An exposed β-strand edge poses a particular chemical problem. Its backbone offers hydrogen bonds that almost any strand could satisfy, so a binder must both pair with it and suit the charged, polar and greasy side chains nearby. Here the edge belongs to a portion of FecA, the bacterial iron dicitrate transport protein. Nothing was measured in the laboratory: all structures and effects on binding are a model's predictions.

Target sequence: MARGETRHQGIETSVNYALEGLNPALAGYDVYATYAFVDATIREDGPNKGNRVPFSSKHKGTMGVSYTEGPWKLNLDSSFQSDQFADNANTAAQSADGSTGKIPGYMLFSTRANYDFGPQLSDLNVAVGMKNIFNRQYYTRSFDDNNRGKYVGEPRTVYVQTSVAF

Starting minibinder, 84 residues: PRIEIEQRQDLNQRSPDDPDRPLRVLNVTIHKDGKTYNYSADRNDPDSLERLRDELQEVLADYPGLDFELDLETGFIFLALTRQ

The predicted pose of the binder on its target:
């Protein structure tokens, strides 16, 4: 549990690109992505030196594509996070309460459709979407010995959204 | 200055205290004067909806041409411009 000297190194990047730039027939398609890399290691002398700092995913990111045509905008995207450890020893097997061991990474997919009614209707926009399309069970982190162990991620969620501006 | 009103409903969650009852969360976001205000209510709880209505009446008071009604039974928000 105790942490001493650690080393953190990383990069972050993002891109957004209209595919029309590659081929005019792809007008309306945009691709987007973000990526973060963090290499966090324990440097304090002892049995855990060189292990990964707990609760630090090495890889995180998002990626997606959108298509815009007239009043419609459609999105399909994903977010992901690599595994992490709950403990300084980097225990391989996850304990039942999540207080030690590996917390698995995950990759989630989401989709959304928007319709923009335009300024004559006060920029009314209606959207329907779904998060976690494949209903993956996942955990965002874990902590402590109070048996609250695992933070459960959101299940597949269908939503409707509307907005107006004046 | 412009005001933007956004509402979102998550449609498939269950209430933690009654698994046979859908949890119908209504989220409302208002962008006004460079600030963002976030509200949420349980559409199955009239006291929660009444609190949301009161909050919205207060934040929207500056726009006299804009009327709204929150139906306390369904949780639907109806917006109308009265100046036309």
């Amino acid at each position: 549990m105790a942490r001493g000297e650690t080393r953190h190194q990383g990069i972050e990047t993002s891109v957004n690109y209209a595919l029309e730039g590659l081929n005019p027939a792809l007008a309306g398609y945009d691709v987007y992505a973000t990526y973060a890399f963090v290499d966090a290691t324990i440097r304090e002398d002892g049995p855990n030196k060189g292990n990964r700092v707990p609760f630090s995913s090495k890889h995180k990111g998002t990626m997606g594509v959108s298509y815009t045509e007239g009043p419609w905008k459609l999105n399909l995207d994903s977010s992901f996070q690599s595994d992490q450890f709950a403990d300084n020893a980097n225990t391989a097997a996850q304990s039942a309460d999540g207080s030690t061991g590996k917390i698995p990474g995950y990759m989630l997919f989401s989709t959304r459709a928007n319709y923009d009614f335009g300024p004559q209707l006060s920029d009314l926009n209606v959207a329907v979407g779904m998060k976690n399309i494949f209903n993956r069970q996942y955990y965002t982190r874990s902590f402590d010995d109070n048996n609250r162990g695992k933070y459960v991620g959101e299940p597949r969620t269908v939503y409707v959204q509307t907005s107006v501006a004046f | 200055p412009r005001i933007e009103i956004e509402q979102r409903q998550d449609l498939n969650q269950r209430s933690p205290d009654d698994p046979d009852r859908p949890l119908r969360v209504l989220n409302v976001t208002i962008h006004k004067d460079g600030k963002t205000y976030n509200y949420s209510a349980d559409r199955n709880d009239p006291d929660s909806l009444e609190r949301l209505r009161d909050e919205l009446q207060e934040v929207l008071a500056d726009y006299p041409g804009l009327d709204f009604e929150l139906d306390l039974e369904t949780g639907f928000i109806f917006l109308a411009l009265t100046r036309q």

The binder's first strand runs antiparallel to the target's last. Binder residues I3, I5, Q7, Q9 and L11 make backbone hydrogen bonds with target residues F166, V164, T162, V160 and V158, respectively. Each step makes a change to the working design, the best binder so far. Residues numbered above 84 always belong to the target.

## Step 1: R8K

What happens when R8K swaps one positive side chain for another in the first strand?

Prediction: Affinity holds steady. Like arginine, lysine rests against target Y159 and Q161 and brings a positive charge close to K131, so the local chemistry is much the same. R8 stays.

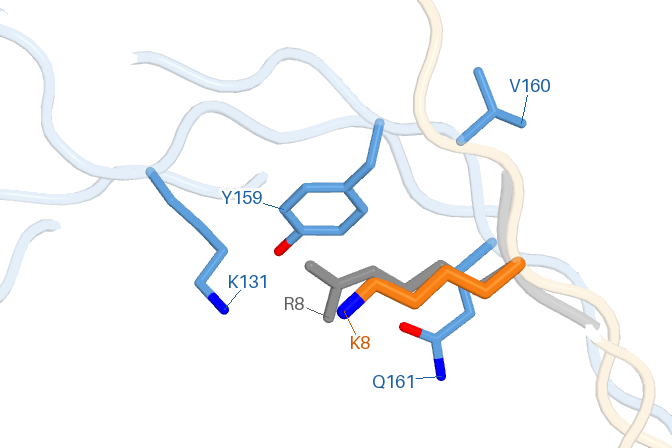
R8K, with the old side chain gray, the new one orange, and target K131, Y159 and Q161 blue. Only one of the repeated predictions is pictured each time, with dashes for its possible hydrogen bonds; the text follows the consensus of the predictions, so the two can differ.

## Step 2: R8W

How does a large aromatic ring, R8W, fare at the same position?

Prediction: Affinity falls. The change removes the like charge near target K131, but the binder can no longer be placed reliably. The space by Y159 and Q161 may suit flexible arginine and lysine better than a rigid ring. R8 is kept.

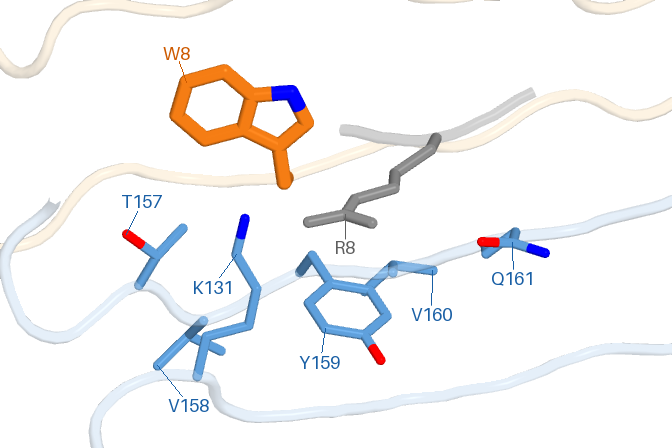
R8W laid onto the earlier pose, near target K131, Y159 and Q161.

## Step 3: E4D

Does shortening an acidic side chain in the first strand, E4D, matter?

Prediction: Affinity drops. E4 lies against target A165, whereas the variant has no dependable pose. Aspartate keeps the charge but has less reach and generally favors strands less, either of which could be responsible. E4 remains.

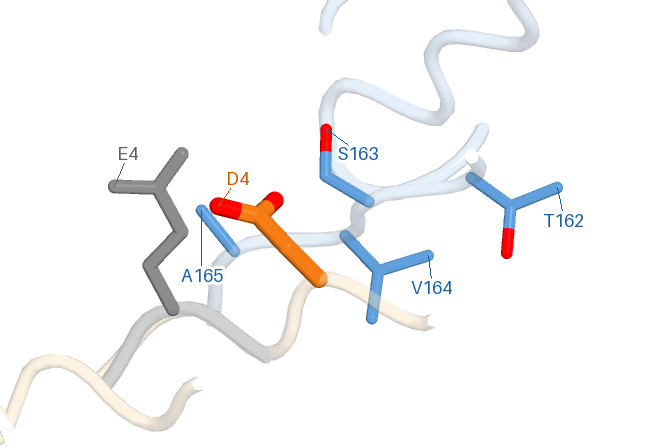
E4D laid onto the earlier pose, beside target T162 through A165.

## Step 4: Q13L

What does Q13L, a greasy residue in the loop after the first strand, do?

Prediction: There is little change in affinity. Glutamine only grazes target E154 and T157, and leucine finds no lasting contact, so little seems to be traded. The working design keeps Q13.

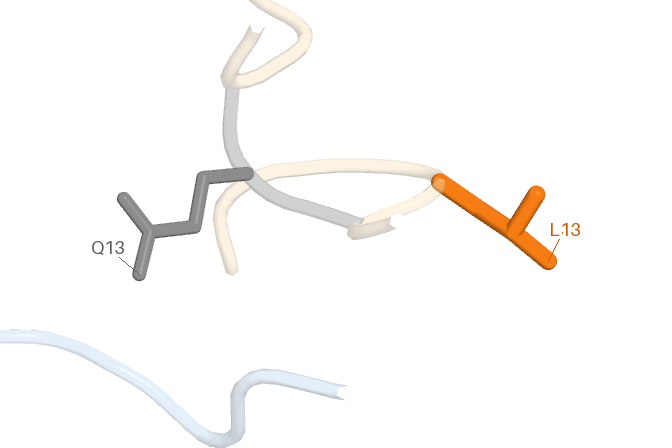
Q13L, with the old binder laid onto the new pose and no target residue close enough to draw.

## Step 5: I3F

What follows from I3F, which puts a ring at the start of the strand?

Prediction: Affinity stays level. Phenylalanine repeats what isoleucine does, bonding to the backbone of target F166 and packing against that residue. Its extra bulk apparently adds nothing, and I3 stays.

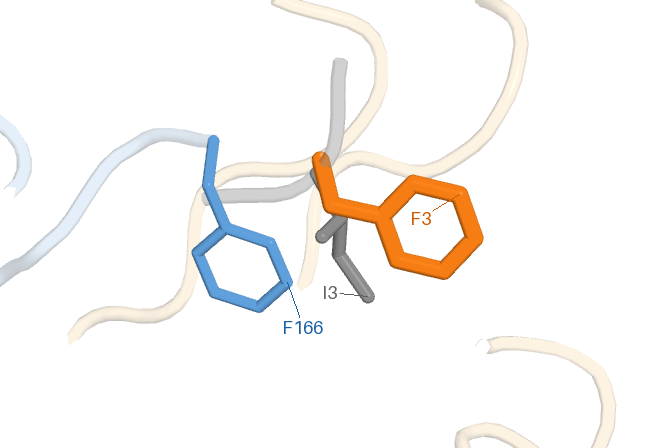
I3F beside target F166.

## Step 6: R2T

How does the binder respond to R2T in its N-terminal loop?

Prediction: A fall in affinity follows. R2 forms a salt bridge with target D123 and leans on A165 and F166; with threonine, the binder's placement is uncertain. Lost charge or lost reach could explain this, and the change cannot separate them. R2 is retained.

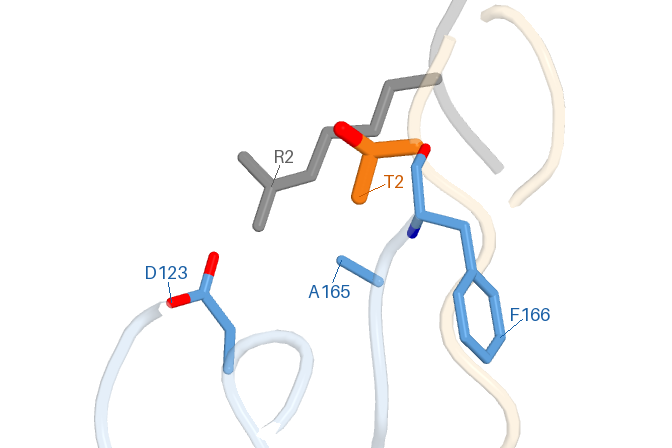
R2T laid onto the earlier pose, with target D123, A165 and F166.

## Step 7: E6V

What if E6V replaces an acid in mid-strand with a small, branched hydrocarbon?

Prediction: Affinity rises. Valine gives up glutamate's hydrogen bond to target Q161 but still sits against Q161 and S163. Its strong preference for β-strands may steady the pairing. Elsewhere, binder P1 meets A165, while R2 loses its D123 salt bridge and its contact with F166. E6V enters the working design.

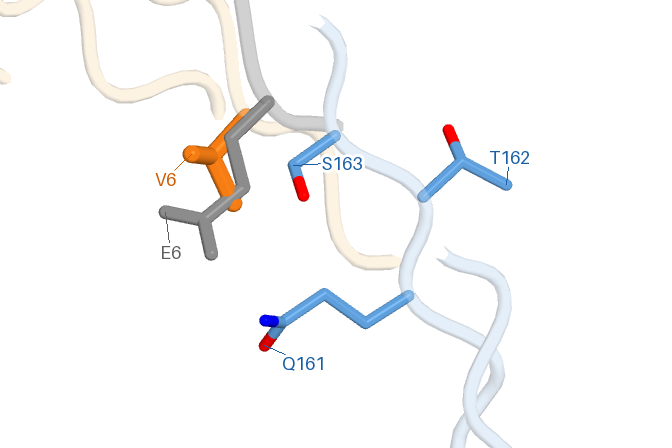
E6V opposite target Q161, T162 and S163.

## Step 8: L81I

Does moving a side chain's branch point, L81I in the fifth strand, make a difference?

Prediction: Affinity is about the same. Both isomers touch target F166. Binder R2 regains its salt bridge with D123 as P1 leaves A165, which suggests that this bridge is not decisive alone. L81 stays.

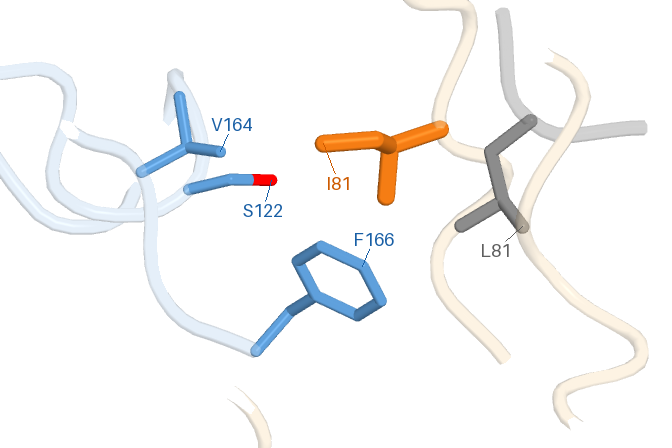
L81I with target S122, V164 and F166.

## Step 9: V6P

What comes of exchanging the new valine for proline, V6P?

Prediction: Affinity falls sharply. Valine nestles against target Q161 and S163, but no trustworthy pose emerges with proline. Unlike glutamate and valine, proline lacks a backbone NH and restricts the chain's shape, so it probably distorts the pairing strand. V6 is kept.

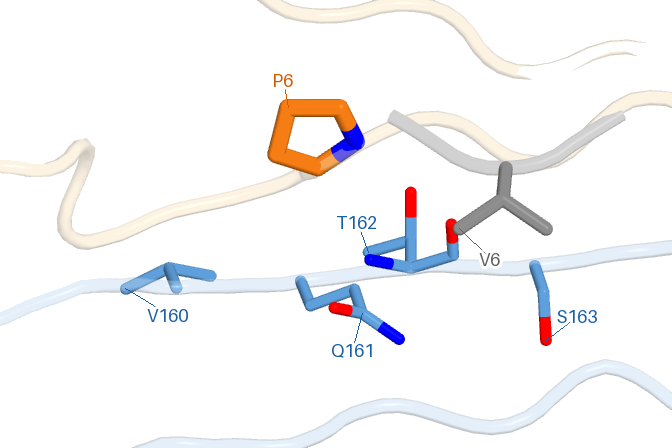
V6P laid onto the earlier pose, along target V160 through S163.

## Step 10: D10K

How does a charge reversal farther along the strand, D10K, turn out?

Prediction: Affinity hardly moves. Aspartate touches target T157; lysine instead reaches E154 and P155, forming a salt bridge with E154, and the binder shifts. Binder P1 pairs with F166 and R2 bonds to the D123 backbone, but I3 loses its backbone bond to F166, and P1 and E4 leave A165. The gains and losses may cancel. D10 remains.

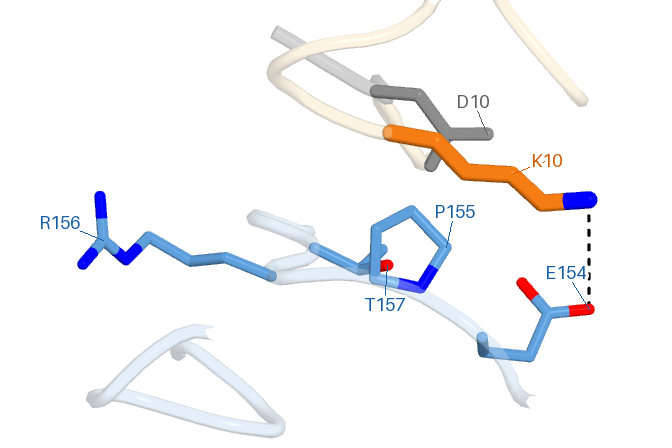
D10K, with the old binder laid onto the new pose, near target E154, P155 and T157.

## Step 11: N12E

What does an acid at the end of the strand, N12E, bring?

Prediction: Affinity is essentially unchanged. Asparagine hydrogen-bonds to the backbone of target R156 and V158. Glutamate stays against V158 and bonds to it through its own backbone, while binder Q13 gains a hydrogen bond to T157 and R2 touches F166. The trade looks even, and N12 stays.

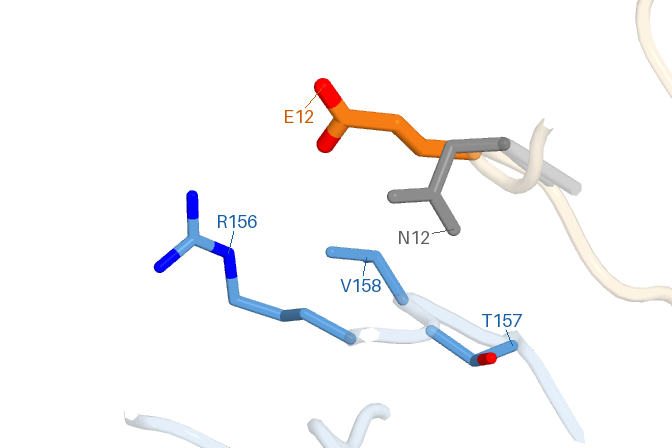
N12E beside target R156, T157 and V158.

## Step 12: Q13A

What is the effect of trimming a loop side chain with Q13A?

Prediction: Affinity stays where it was. In the working design Q13 lies against target T157, and alanine keeps no consistent contact. That touch appears to contribute little. The change is set aside.

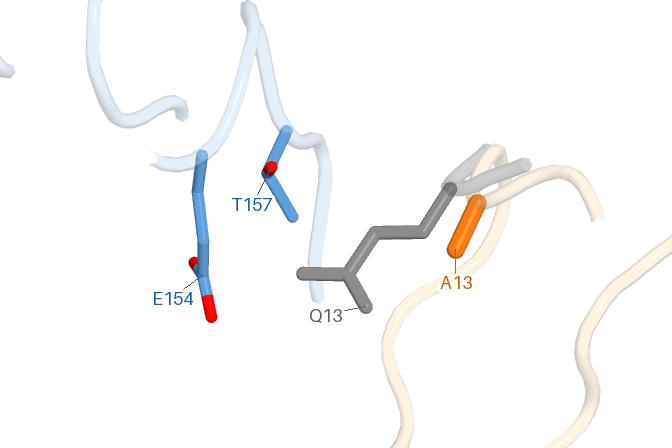
Q13A near target E154 and T157.

## Step 13: I5V

Does removing a carbon from the first strand with I5V register?

Prediction: No real shift in affinity appears. Either residue bonds to target V164 through the backbone, and both are strand-friendly, which probably makes them interchangeable here. I5 is kept.

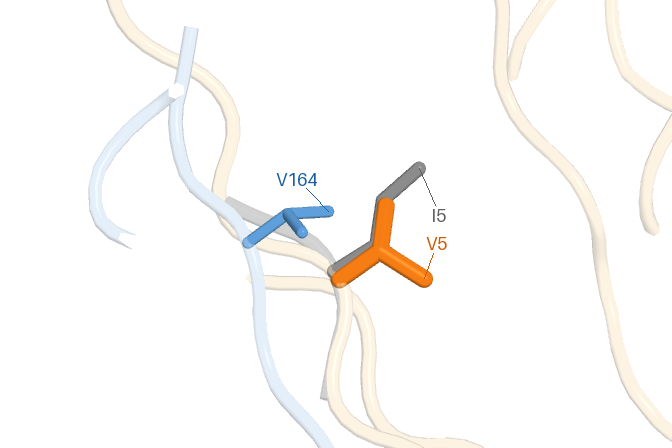
I5V opposite target V164.

## Step 14: Q9L

What if Q9L turns a polar strand residue hydrophobic?

Prediction: Affinity holds. The backbone hydrogen bond to target V160 survives, and leucine adds no contact of its own. The main chain seems to do the work at this position, so Q9 remains.

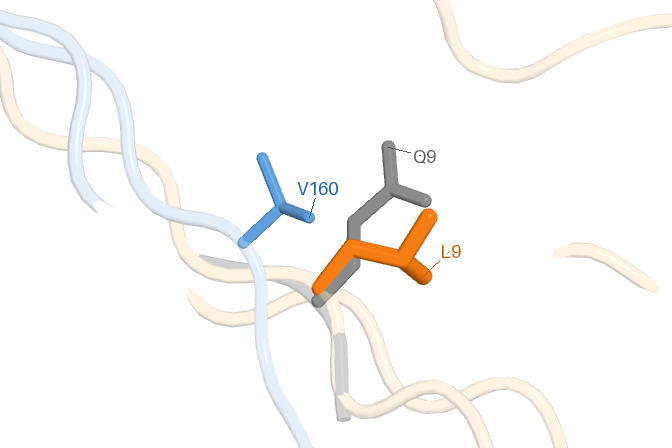
Q9L opposite target V160.

## Step 15: L66I

How does L66I, in the fourth strand, compare?

Prediction: The two designs are close in affinity. Isoleucine meets target F166 as leucine does, suggesting that this contact tolerates a modest difference in shape. L66 stays.

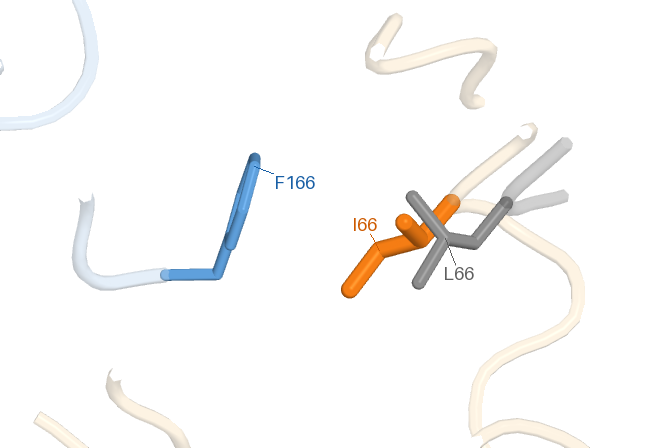
L66I beside target F166.

## Step 16: I3A

What happens when I3A leaves only a methyl group at the start of the strand?

Prediction: Affinity declines. Alanine keeps the backbone bond and still touches target F166, and binder I5 now touches it too, so the contacts alone do not explain the loss. Since isoleucine and phenylalanine fare alike, a larger hydrophobic surface may be what counts. I3 is retained.

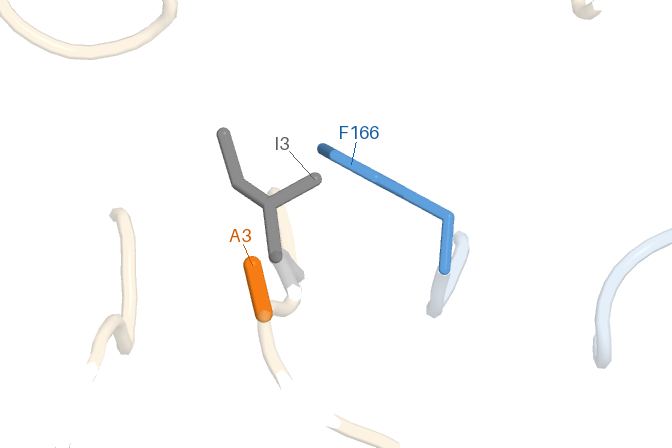
I3A beside target F166.

## Step 17: Q7S

What does a smaller polar residue in mid-strand, Q7S, do?

Prediction: Affinity goes up. Serine keeps the backbone pairing with target T162 but loses glutamine's additional hydrogen bond to it, while binder Q13 gains a hydrogen bond to T157. These contacts offer no clear reason for the improvement. Q7S joins E6V in the working design.

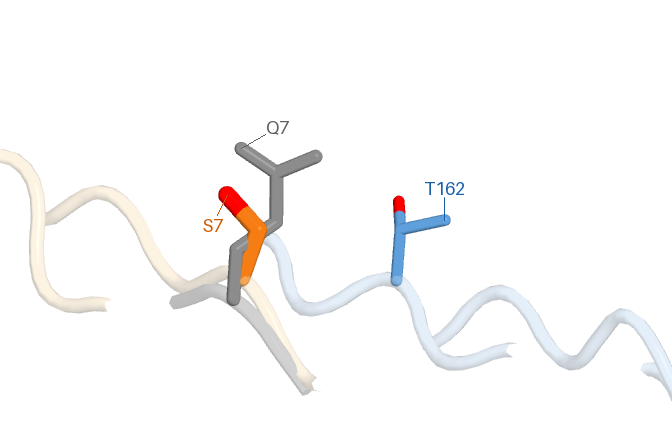
Q7S opposite target T162.

## Step 18: N12K

How does a positive charge at the end of the strand, N12K, fare?

Prediction: Affinity rises greatly. Lysine gives up asparagine's hydrogen bonds to the target R156 and V158 backbone and its packing against V158, stays against T157, and forms a salt bridge with E154. Binder Q13 trades its T157 hydrogen bond for backbone pairing with R156 and contact with N135 and R156, while L11 stops packing against V158.

The salt bridge and the extended pairing plausibly act together. Charge alone seems insufficient, since glutamate here carries no penalty and D10K reaches E154 without benefit. N12K is carried forward.

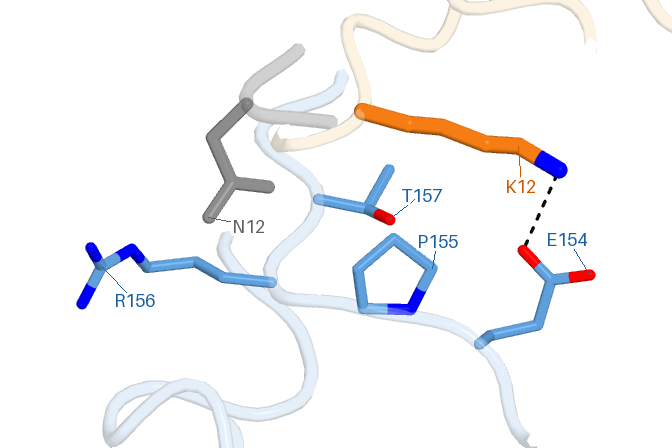
N12K, with the old binder laid onto the new pose, near target E154, R156 and T157.

## The resulting design

The best design overall is E6V+Q7S+N12K, with predicted affinity far above the start and a confidently modelled interface.

Final sequence: PRIEIVSRQDLKQRSPDDPDRPLRVLNVTIHKDGKTYNYSADRNDPDSLERLRDELQEVLADYPGLDFELDLETGFIFLALTRQ

Beyond the paired strand, binder D17 hydrogen-bonds to target Y139, D18 rests on V152, and R21 forms a salt bridge with E154 while bonding to the V152 and G153 backbone. At the other end, binder Y63 joins I3, L66 and L81 around target F166.

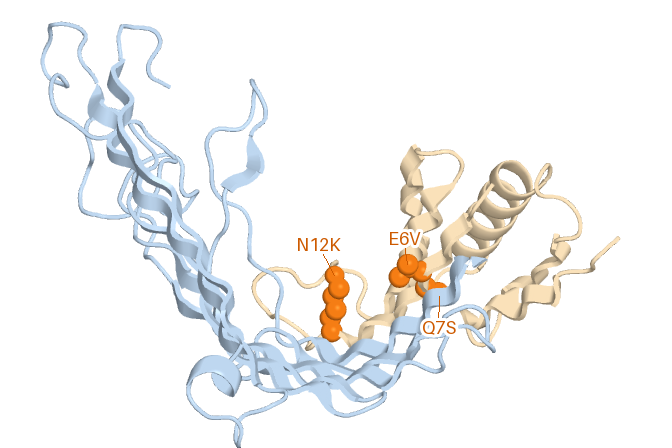
The final complex, with the target pale blue, the binder pale orange and the E6V+Q7S+N12K side chains as orange spheres.

## What this target wants

The predictions favor a regular strand whose positions 3, 5, 7, 9 and 11 pair with the target backbone from F166 to V158, with Q13 extending the pairing to R156. Along it they prefer valine to glutamate at 6, serine to glutamine at 7 and, most strongly, lysine at 12, within reach of target E154. Around target F166 they favor a sizeable hydrophobic side chain at binder position 3 and accept leucine or isoleucine at 66 and 81. Positions 5, 9, 10 and 13 tolerate the changes tried, although those at 13 precede its pairing with R156.

The predictions also favor keeping long side chains: arginine at 2, glutamate at 4, and arginine or lysine at 8. They argue against threonine at 2, alanine at 3, aspartate at 4, tryptophan at 8 and, above all, proline at 6 in the pairing strand.